# Mutating a nanobody against a Mesorhizobium DUF982 protein

The target is a DUF982 domain-containing protein from Mesorhizobium: MMEAVFPSRTYLSSDDLDMLTRIFADHCQAFRIPAGPEQDDVARLIMVLFISGTDDADDIRAALTASRPVH

The starting binder is a 125-residue nanobody: QVQLVESGGGLVQAGGSLRLACIASGRTDFLNNMAWFRQAPGKEREFVAAINLRDGSTYYGESVKGRFTISRDNAKNTVYLQMNRLKPEDTAVYFCAAPWPFIPISVDPESYSFWGQGTQVTVSS

Predicted structure:
């Protein structure tokens, strides 16, 4: 059975897309994340958080920072 | 999550036309932009055309501008590439691709996270 949690829609709302775009760009710039697999992981996490109900920009940003690997 | 499947490739004489289709399925809510790339033997993937699925804005590589037209049918989750006045130099595997929804259209293949398997287009002289 296909996932029942996720709607079969073509796109996000324009406001949500604008917010998520800003979060992605700011996070990747702040941590100097290069294009490729690392940015893909960031993008994937953002979408997982948003779809699961985390829709506040500051909460998403905090979750991204908290999920970074420890060096 | 998102599956992209190309169709419409084949063998055609120079000067002819083909219409490619890219059908999206699965999490189509992850889509905002869609693009076509092509790869000829021994060459890197080359940007062909792209479309914003929300506003219909289109973008073309210089080598295909005026000959190729990208279009969409959102009700069918399908993007088309109409290729006219085909040349032997257009011979390649054509791939459709999509970035995450908040990633802008780019000529760089590394910006794209979802890829089809490709369809062969062969233009004979």
């Amino acid at each position: 059975m296909m996932e029942a949690v996720f709607p079969s829609r073509t796109y996000l709302s324009s406001d949500d897309l604008d917010m998520l775009t800003r979060i992605f760009a700011d996070h990747c710039q702040a941590f100097r994340i290069p294009a490729g697999p690392e940015q893909d992981d960031v993008a994937r996490l953002i979408m997982v958080l948003f779809i699961s109900g985390t829709d506040d920009a500051d909460d998403i940003r905090a979750a991204l920072t908290a999920s970074r690997p420890v060096h | 999550q998102v599956q992209l499947v190309e169709s419409g490739g084949g063998l055609v004489q120079a000067g002819g036309s083909l219409r490619l289709a890219c059908i999206a399925s699965g999490r189509t809510d992850f889509l905002n932009n869609m693009a076509w790339f092509r790869q000829a033997p021994g060459k890197e993937r080359e940007f062909v055309a792209a479309i914003n699925l929300r506003d219909g804005s289109t973008y073309y590589g210089e080598s295909v501008k005026g000959r190729f037209t990208i279009s969409r049918d959102n009700a069918k989750n399908t993007v088309y590439l109409q290729m006219n006045r085909l040349k032997p130099e257009d011979t390649a595997v054509y791939f459709c691709a999509a970035p995450w929804p908040f990633i802008p259209i780019s000529v760089d293949p590394e910006s794209y996270s979802f890829w089809g398997q490709g369809t062969q287009v062969t233009v004979s002289s």

The site combines a mostly hydrophobic helical surface (target L17, L20, T21, F24, A43, I46, M47 and I51, with the charged D40 and R44) and loop residues at 9–13 and 35–36. The nanobody meets it mainly through CDR3, with help from CDR1 and CDR2. Numbering is sequential along each chain and follows no antibody scheme.

Every structure and outcome here is a computational prediction, with no lab measurement behind it. Each step mutates the reference, the best binder so far, and is compared with it.

## 1. R54Y + F102Y

In CDR2, R54 hydrogen-bonds to the target's L12 backbone and lies against its L17. In CDR3, F102 nestles among target L20, T21, F24, A43, I46 and M47. The pair is predicted to be damaging, and the variant cannot be placed reliably. A hydroxyl may be unwelcome in that greasy pocket, but either mutation could be responsible.

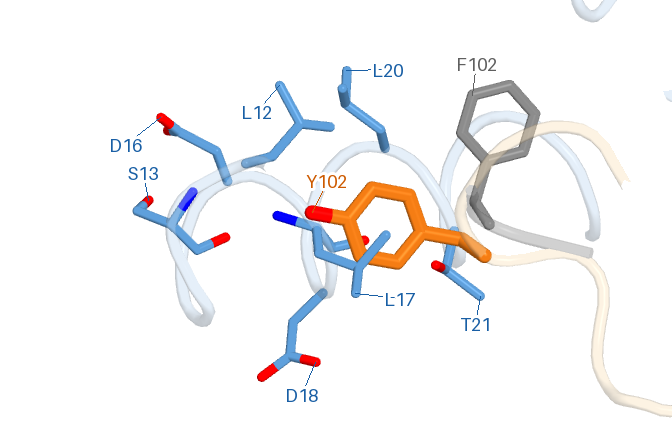
F102Y laid onto the reference pose near target L17, L20 and T21, with the old side chain gray, the new one orange and target residues blue. In every panel, a dashed line is a polar contact in that particular model; a bond that most other predictions lack is treated as absent in the text.

## 2. S113T

S113, in CDR3, hydrogen-bonds to target D40. With threonine, the nanobody is predicted to bind more weakly, and its position becomes uncertain. The hydroxyl survives, so the added methyl may crowd the site or turn the hydroxyl away from the carboxylate.

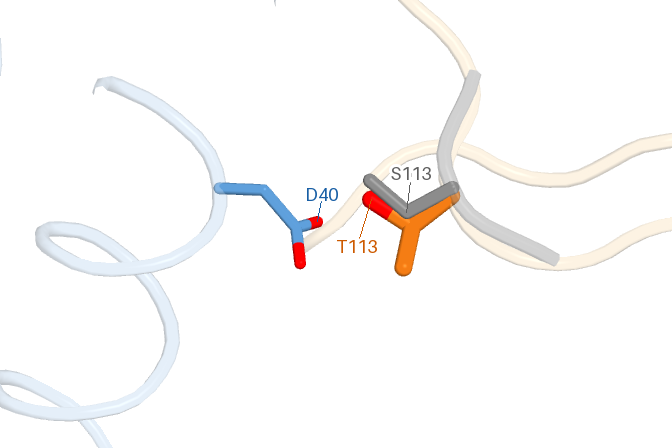
S113T laid onto the reference pose beside target D40.

## 3. G26S + P101A

G26 in CDR1 has no lasting target contact, while P101 in CDR3 rests on target L12 and M47. Together the mutations are predicted to be tolerated, though without a gain they are not kept. S26 stays off the target, and A101 only grazes target L12 and L17. The proline ring appears dispensable.

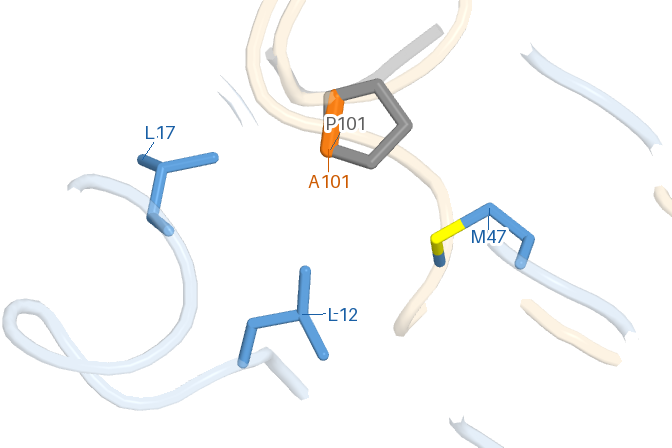
P101A with target L12, L17 and M47.

## 4. G26I + S113Y

This step enlarges the noncontacting G26 and replaces S113, the partner of target D40. The predicted effect is damaging, with no dependable pose. Tyrosine would hold its hydroxyl much farther out than serine does, though isoleucine could also strain CDR1.

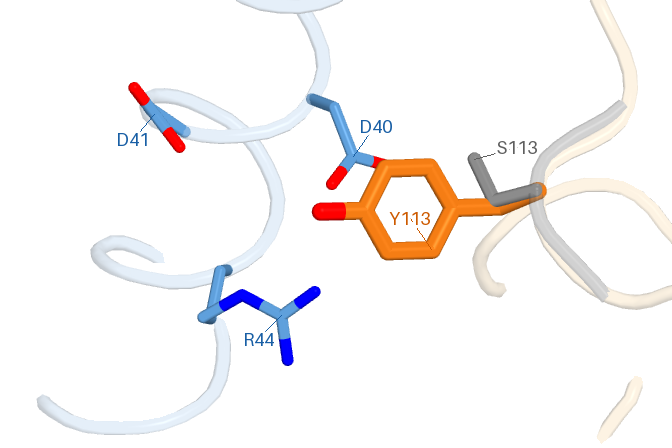
S113Y laid onto the reference pose near target D40, D41 and R44.

## 5. R54D + E110D

R54 bonds to the target's L12 backbone, and E110 in CDR3 brushes target A35 and G36. The double aspartate is predicted to bind more weakly, and no clear binding mode emerges. A short acid may suit neither the backbone nor the leucine that R54 meets, but the two effects cannot be separated.

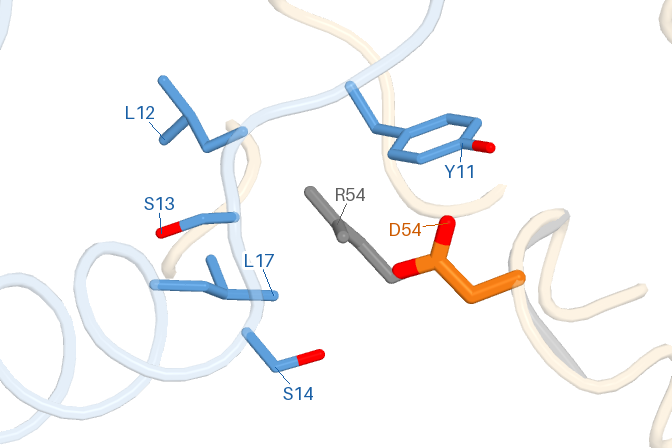
R54D laid onto the reference pose near target Y11, L12 and L17.

## 6. R54K + S113A

Both original residues make hydrogen bonds, R54 to the target's L12 backbone and S113 to its D40. Replacing them is predicted to be damaging and leaves the pose unresolved. Lysine keeps the charge, whereas alanine cannot bond to D40 at all. Given step 2, I suspect position 113, without being able to clear the lysine.

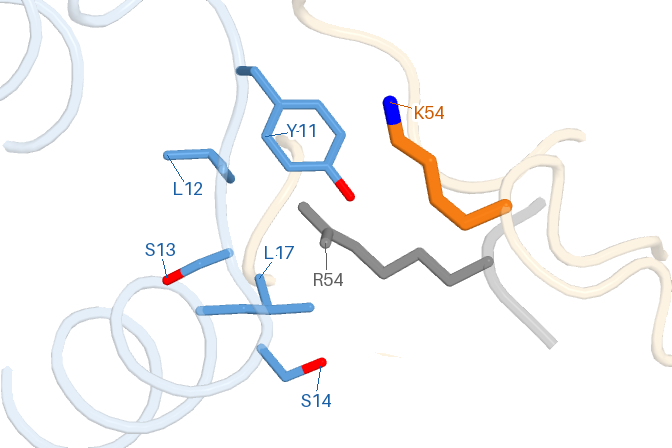
R54K with target Y11, L12, S13, S14 and L17.

## 7. R27Y

R27, in CDR1, makes glancing contact with target P7 and I51. Tyrosine is predicted to be tolerated, and the reference stays unchanged. Y27 finds no consistent partner, which suggests that the arginine contributes little.

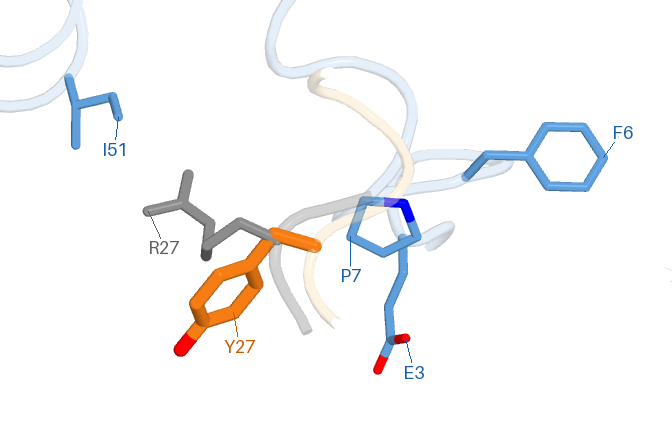
R27Y with target E3, F6, P7 and I51.

## 8. F102L

Here F102 alone changes, in the pocket running from target L20 and F24 to I46 and M47. The leucine variant is predicted to bind more weakly and has no trustworthy pose. Hydrophobicity is apparently not enough: the pocket seems to need the volume and flat shape of the phenyl ring.

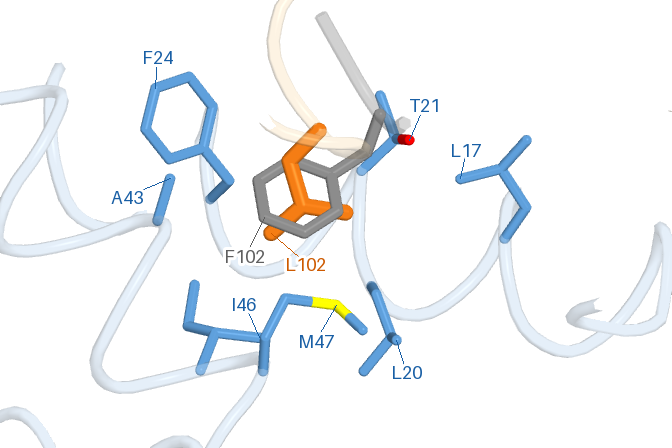
F102L amid target L20, T21, F24, A43, I46 and M47.

## 9. F30S

F30 in CDR1 covers target M47 and I51. Serine is predicted to be damaging, and the complex loses its defined arrangement. A small polar side chain would probably leave this nonpolar patch uncovered.

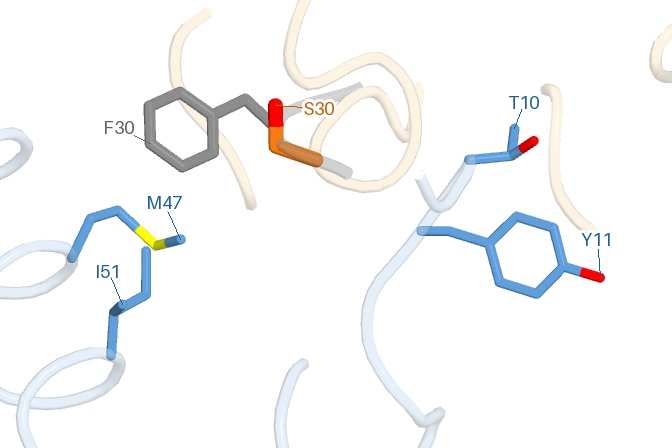
F30S laid onto the reference pose near target T10, Y11, M47 and I51.

## 10. L31K

The neighboring L31 makes no persistent contact with the target. With lysine there, the binder is predicted to bind more weakly and cannot be positioned with confidence. The contacts do not explain this; perhaps leucine supports the shape of CDR1.

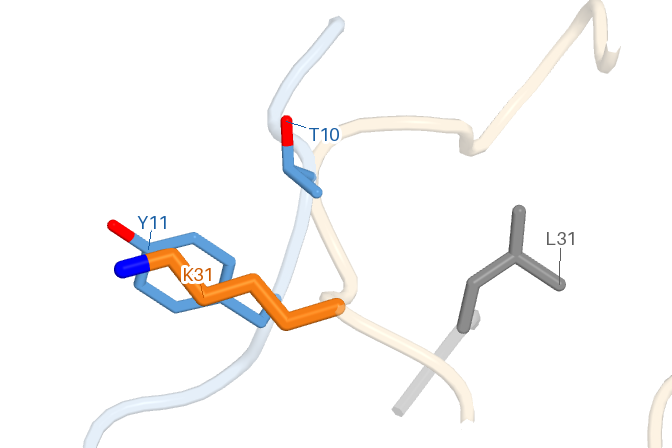
L31K laid onto the reference pose near target T10 and Y11.

## 11. F102S + S113N

F102 fills the target's hydrophobic pocket, and S113 bonds to its D40. The combination is predicted to be damaging, with no reliable placement. Serine would leave the pocket largely empty, and asparagine changes the hydrogen-bond geometry. Each position has already proved sensitive alone, so both may contribute.

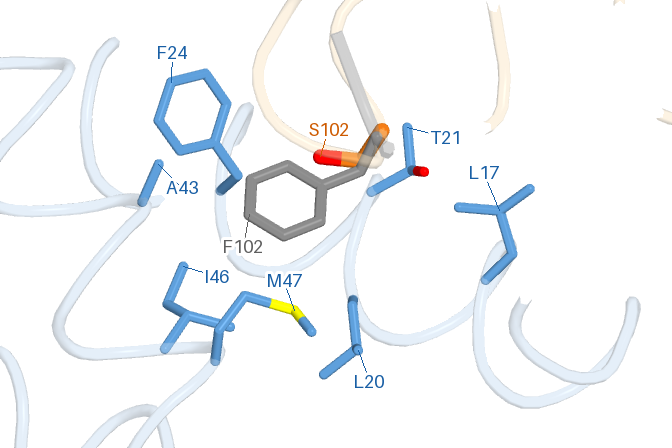
F102S laid onto the reference pose amid target L20, F24, I46 and M47.

## 12. L31S

L31, which has no regular target partner, now becomes small and polar. This mutation is predicted to be damaging, and the pose is uncertain. Since lysine and serine both do poorly, losing leucine probably matters more than gaining charge, consistent with a structural role inside the binder.

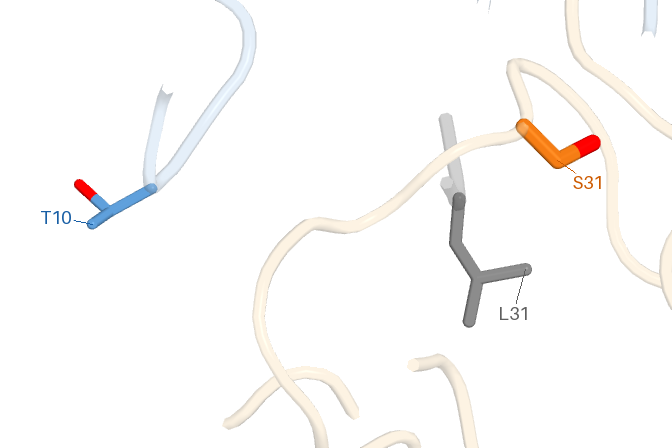
L31S near target T10.

## 13. I103A

I103 in CDR3 leans on target F24. The alanine variant is predicted to bind more weakly, without a well-defined pose. A lone methyl is probably too short to reach the aromatic ring.

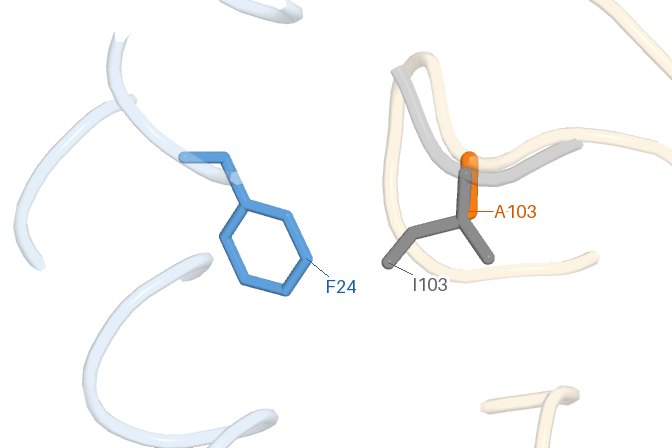
I103A laid onto the reference pose beside target F24.

## 14. D29Q + R54M

D29 in CDR1 skims target T10 and Y11, while R54 contacts target L12 and L17. The pair is predicted to be tolerated, and is not carried forward. Q29 lightly touches target R9, T10, L12 and M47, and M54 grazes the target's 11–14 stretch. The arginine's hydrogen bond is therefore expendable, at least alongside Q29. A long, flexible side chain may suffice, which adds to the suspicion on S113A in step 6.

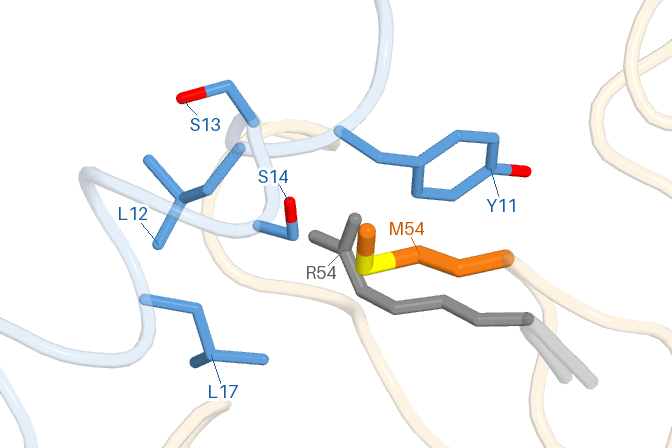
R54M with target Y11, L12, S13, S14 and L17.

## 15. E110I

E110 has only marginal contact with target A35 and G36. Isoleucine is predicted to be advantageous, and this variant becomes the reference. I110 settles against target G36. An alanine–glycine stretch offers no charged partner for a carboxylate, so a nonpolar side chain plausibly suits it better.

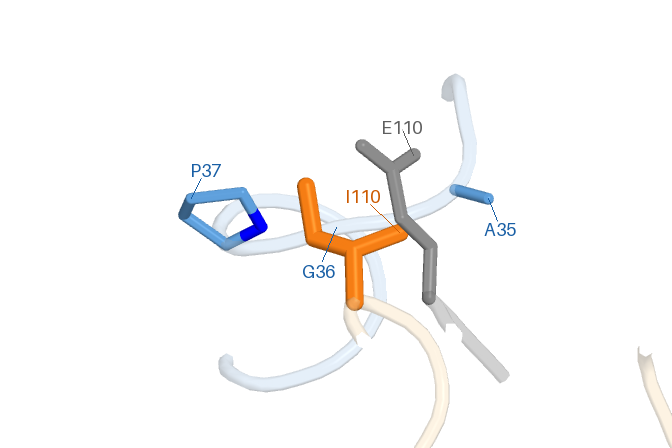
E110I with target A35, G36 and P37.

## 16. F30V + I103V

In this reference, F30 contacts target L12, M47 and I51, and I103 contacts target F24. The double valine is predicted to bind much more weakly, and no convincing pose remains. Both mutations remove hydrophobic bulk. Position 30 loses more, in keeping with step 9, but this step cannot apportion the damage.

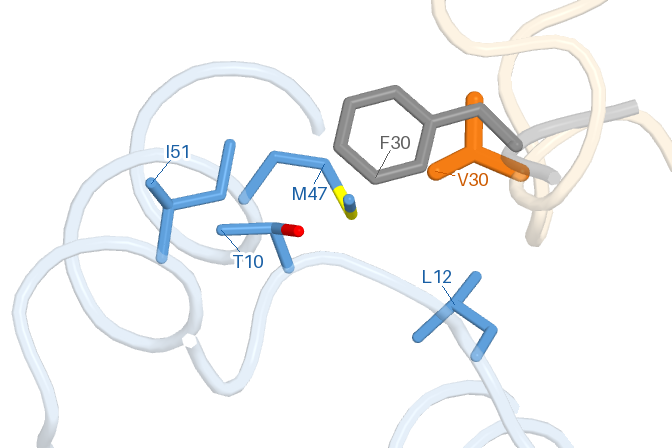
F30V laid onto the reference pose near target T10, L12, M47 and I51.

## 17. P101Y + F102W

P101 now rests on target L12, and F102 occupies its usual pocket. Enlarging both is predicted to be severely damaging, leaving the binder without a settled position. Two bulkier neighbors probably overfill the center of the interface, though either alone might do so.

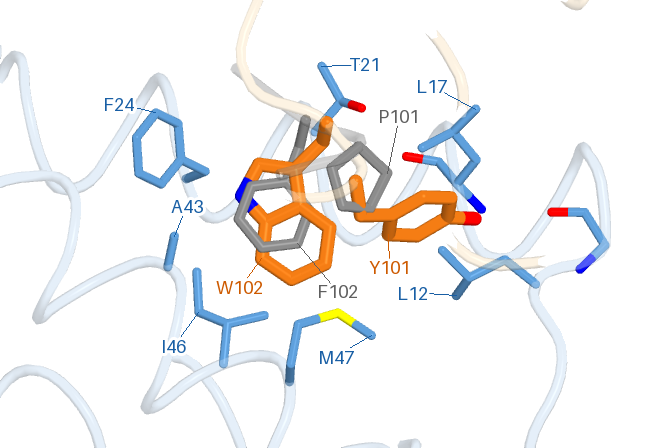
P101Y + F102W laid onto the reference pose near target L12, F24, I46 and M47.

## 18. R27E + I103V

R27 just brushes target T10 and I51 here, while I103 lies against target F24. The variant is predicted to bind more tightly, and both mutations enter the reference. E27 has no stable target contact, and V103 keeps the contact with F24. Nothing in these contacts explains the gain or assigns it to one mutation. Valine can evidently serve at 103, which points to F30V as the likelier problem in step 16.

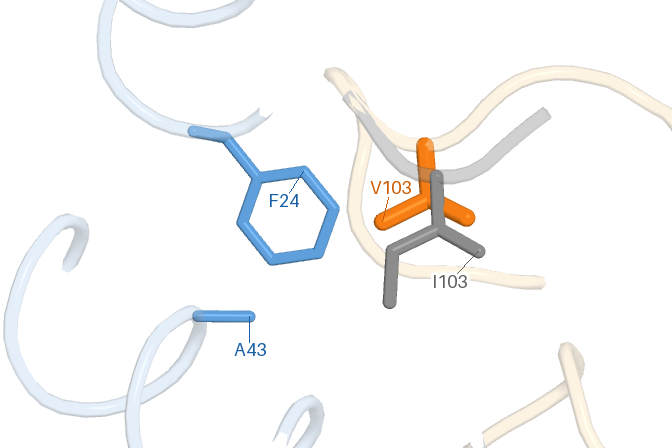
I103V with target F24 and A43.

## 19. I110L

I110 sits against target A35 and G36 in the current reference. The switch to leucine is predicted to be advantageous and is kept. L110 retains those contacts and adds a main-chain hydrogen bond to the target's G36 backbone. Moving the branch away from the β-carbon may let the two backbones approach more closely.

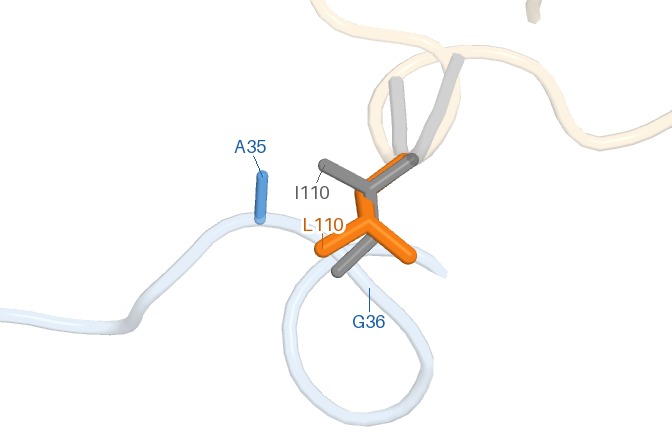
I110L with target A35 and G36.

## What the target wants from a binder

The best design carries R27E + I103V + E110L relative to the start: QVQLVESGGGLVQAGGSLRLACIASGETDFLNNMAWFRQAPGKEREFVAAINLRDGSTYYGESVKGRFTISRDNAKNTVYLQMNRLKPEDTAVYFCAAPWPFVPISVDPLSYSFWGQGTQVTVSS

It is predicted to bind much more tightly than the starting nanobody, with a confidently modelled interface.

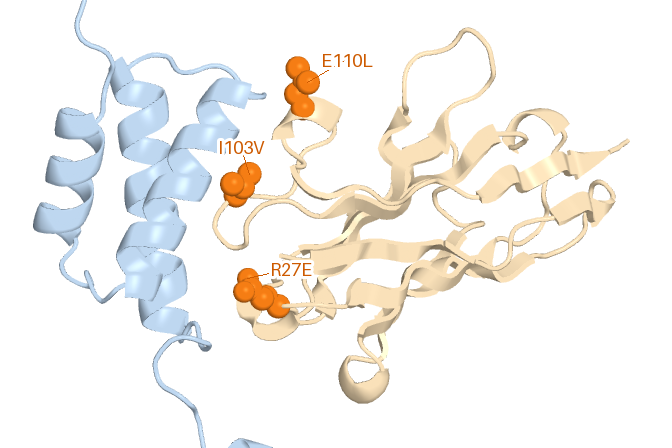
The final complex, with the target pale blue, the binder pale orange and side chains that differ from the start as orange spheres.

The predictions favor a closely fitted hydrophobic center. Binder position 102 does best with phenylalanine, in the pocket formed by target L20, T21, F24, A43, I46 and M47. Position 103 needs a branched aliphatic residue, valine or isoleucine, against target F24. F30 supplies a large ring over target M47 and I51, and in the final model also reaches target T10, Y11 and L12. At 110, beside the target's A35–G36 loop, a nonpolar residue is favored over glutamate, with leucine the best tried.

Target D40 accepts hydrogen bonds from binder S113, where even threonine is disfavored, and from W100. That tryptophan also lies against target A43, R44 and M47, but is never mutated, so its importance is inferred from contacts alone. Binder position 27 is permissive, and there is some latitude at 26, 29, 54 and 101, seen only in paired mutations.

The predictions argue against shrinking F30 or F102, enlarging 101 and 102 together, cutting 103 back to alanine, or replacing S113. They also disfavor a polar residue in place of L31, even though it makes no lasting contact with the target.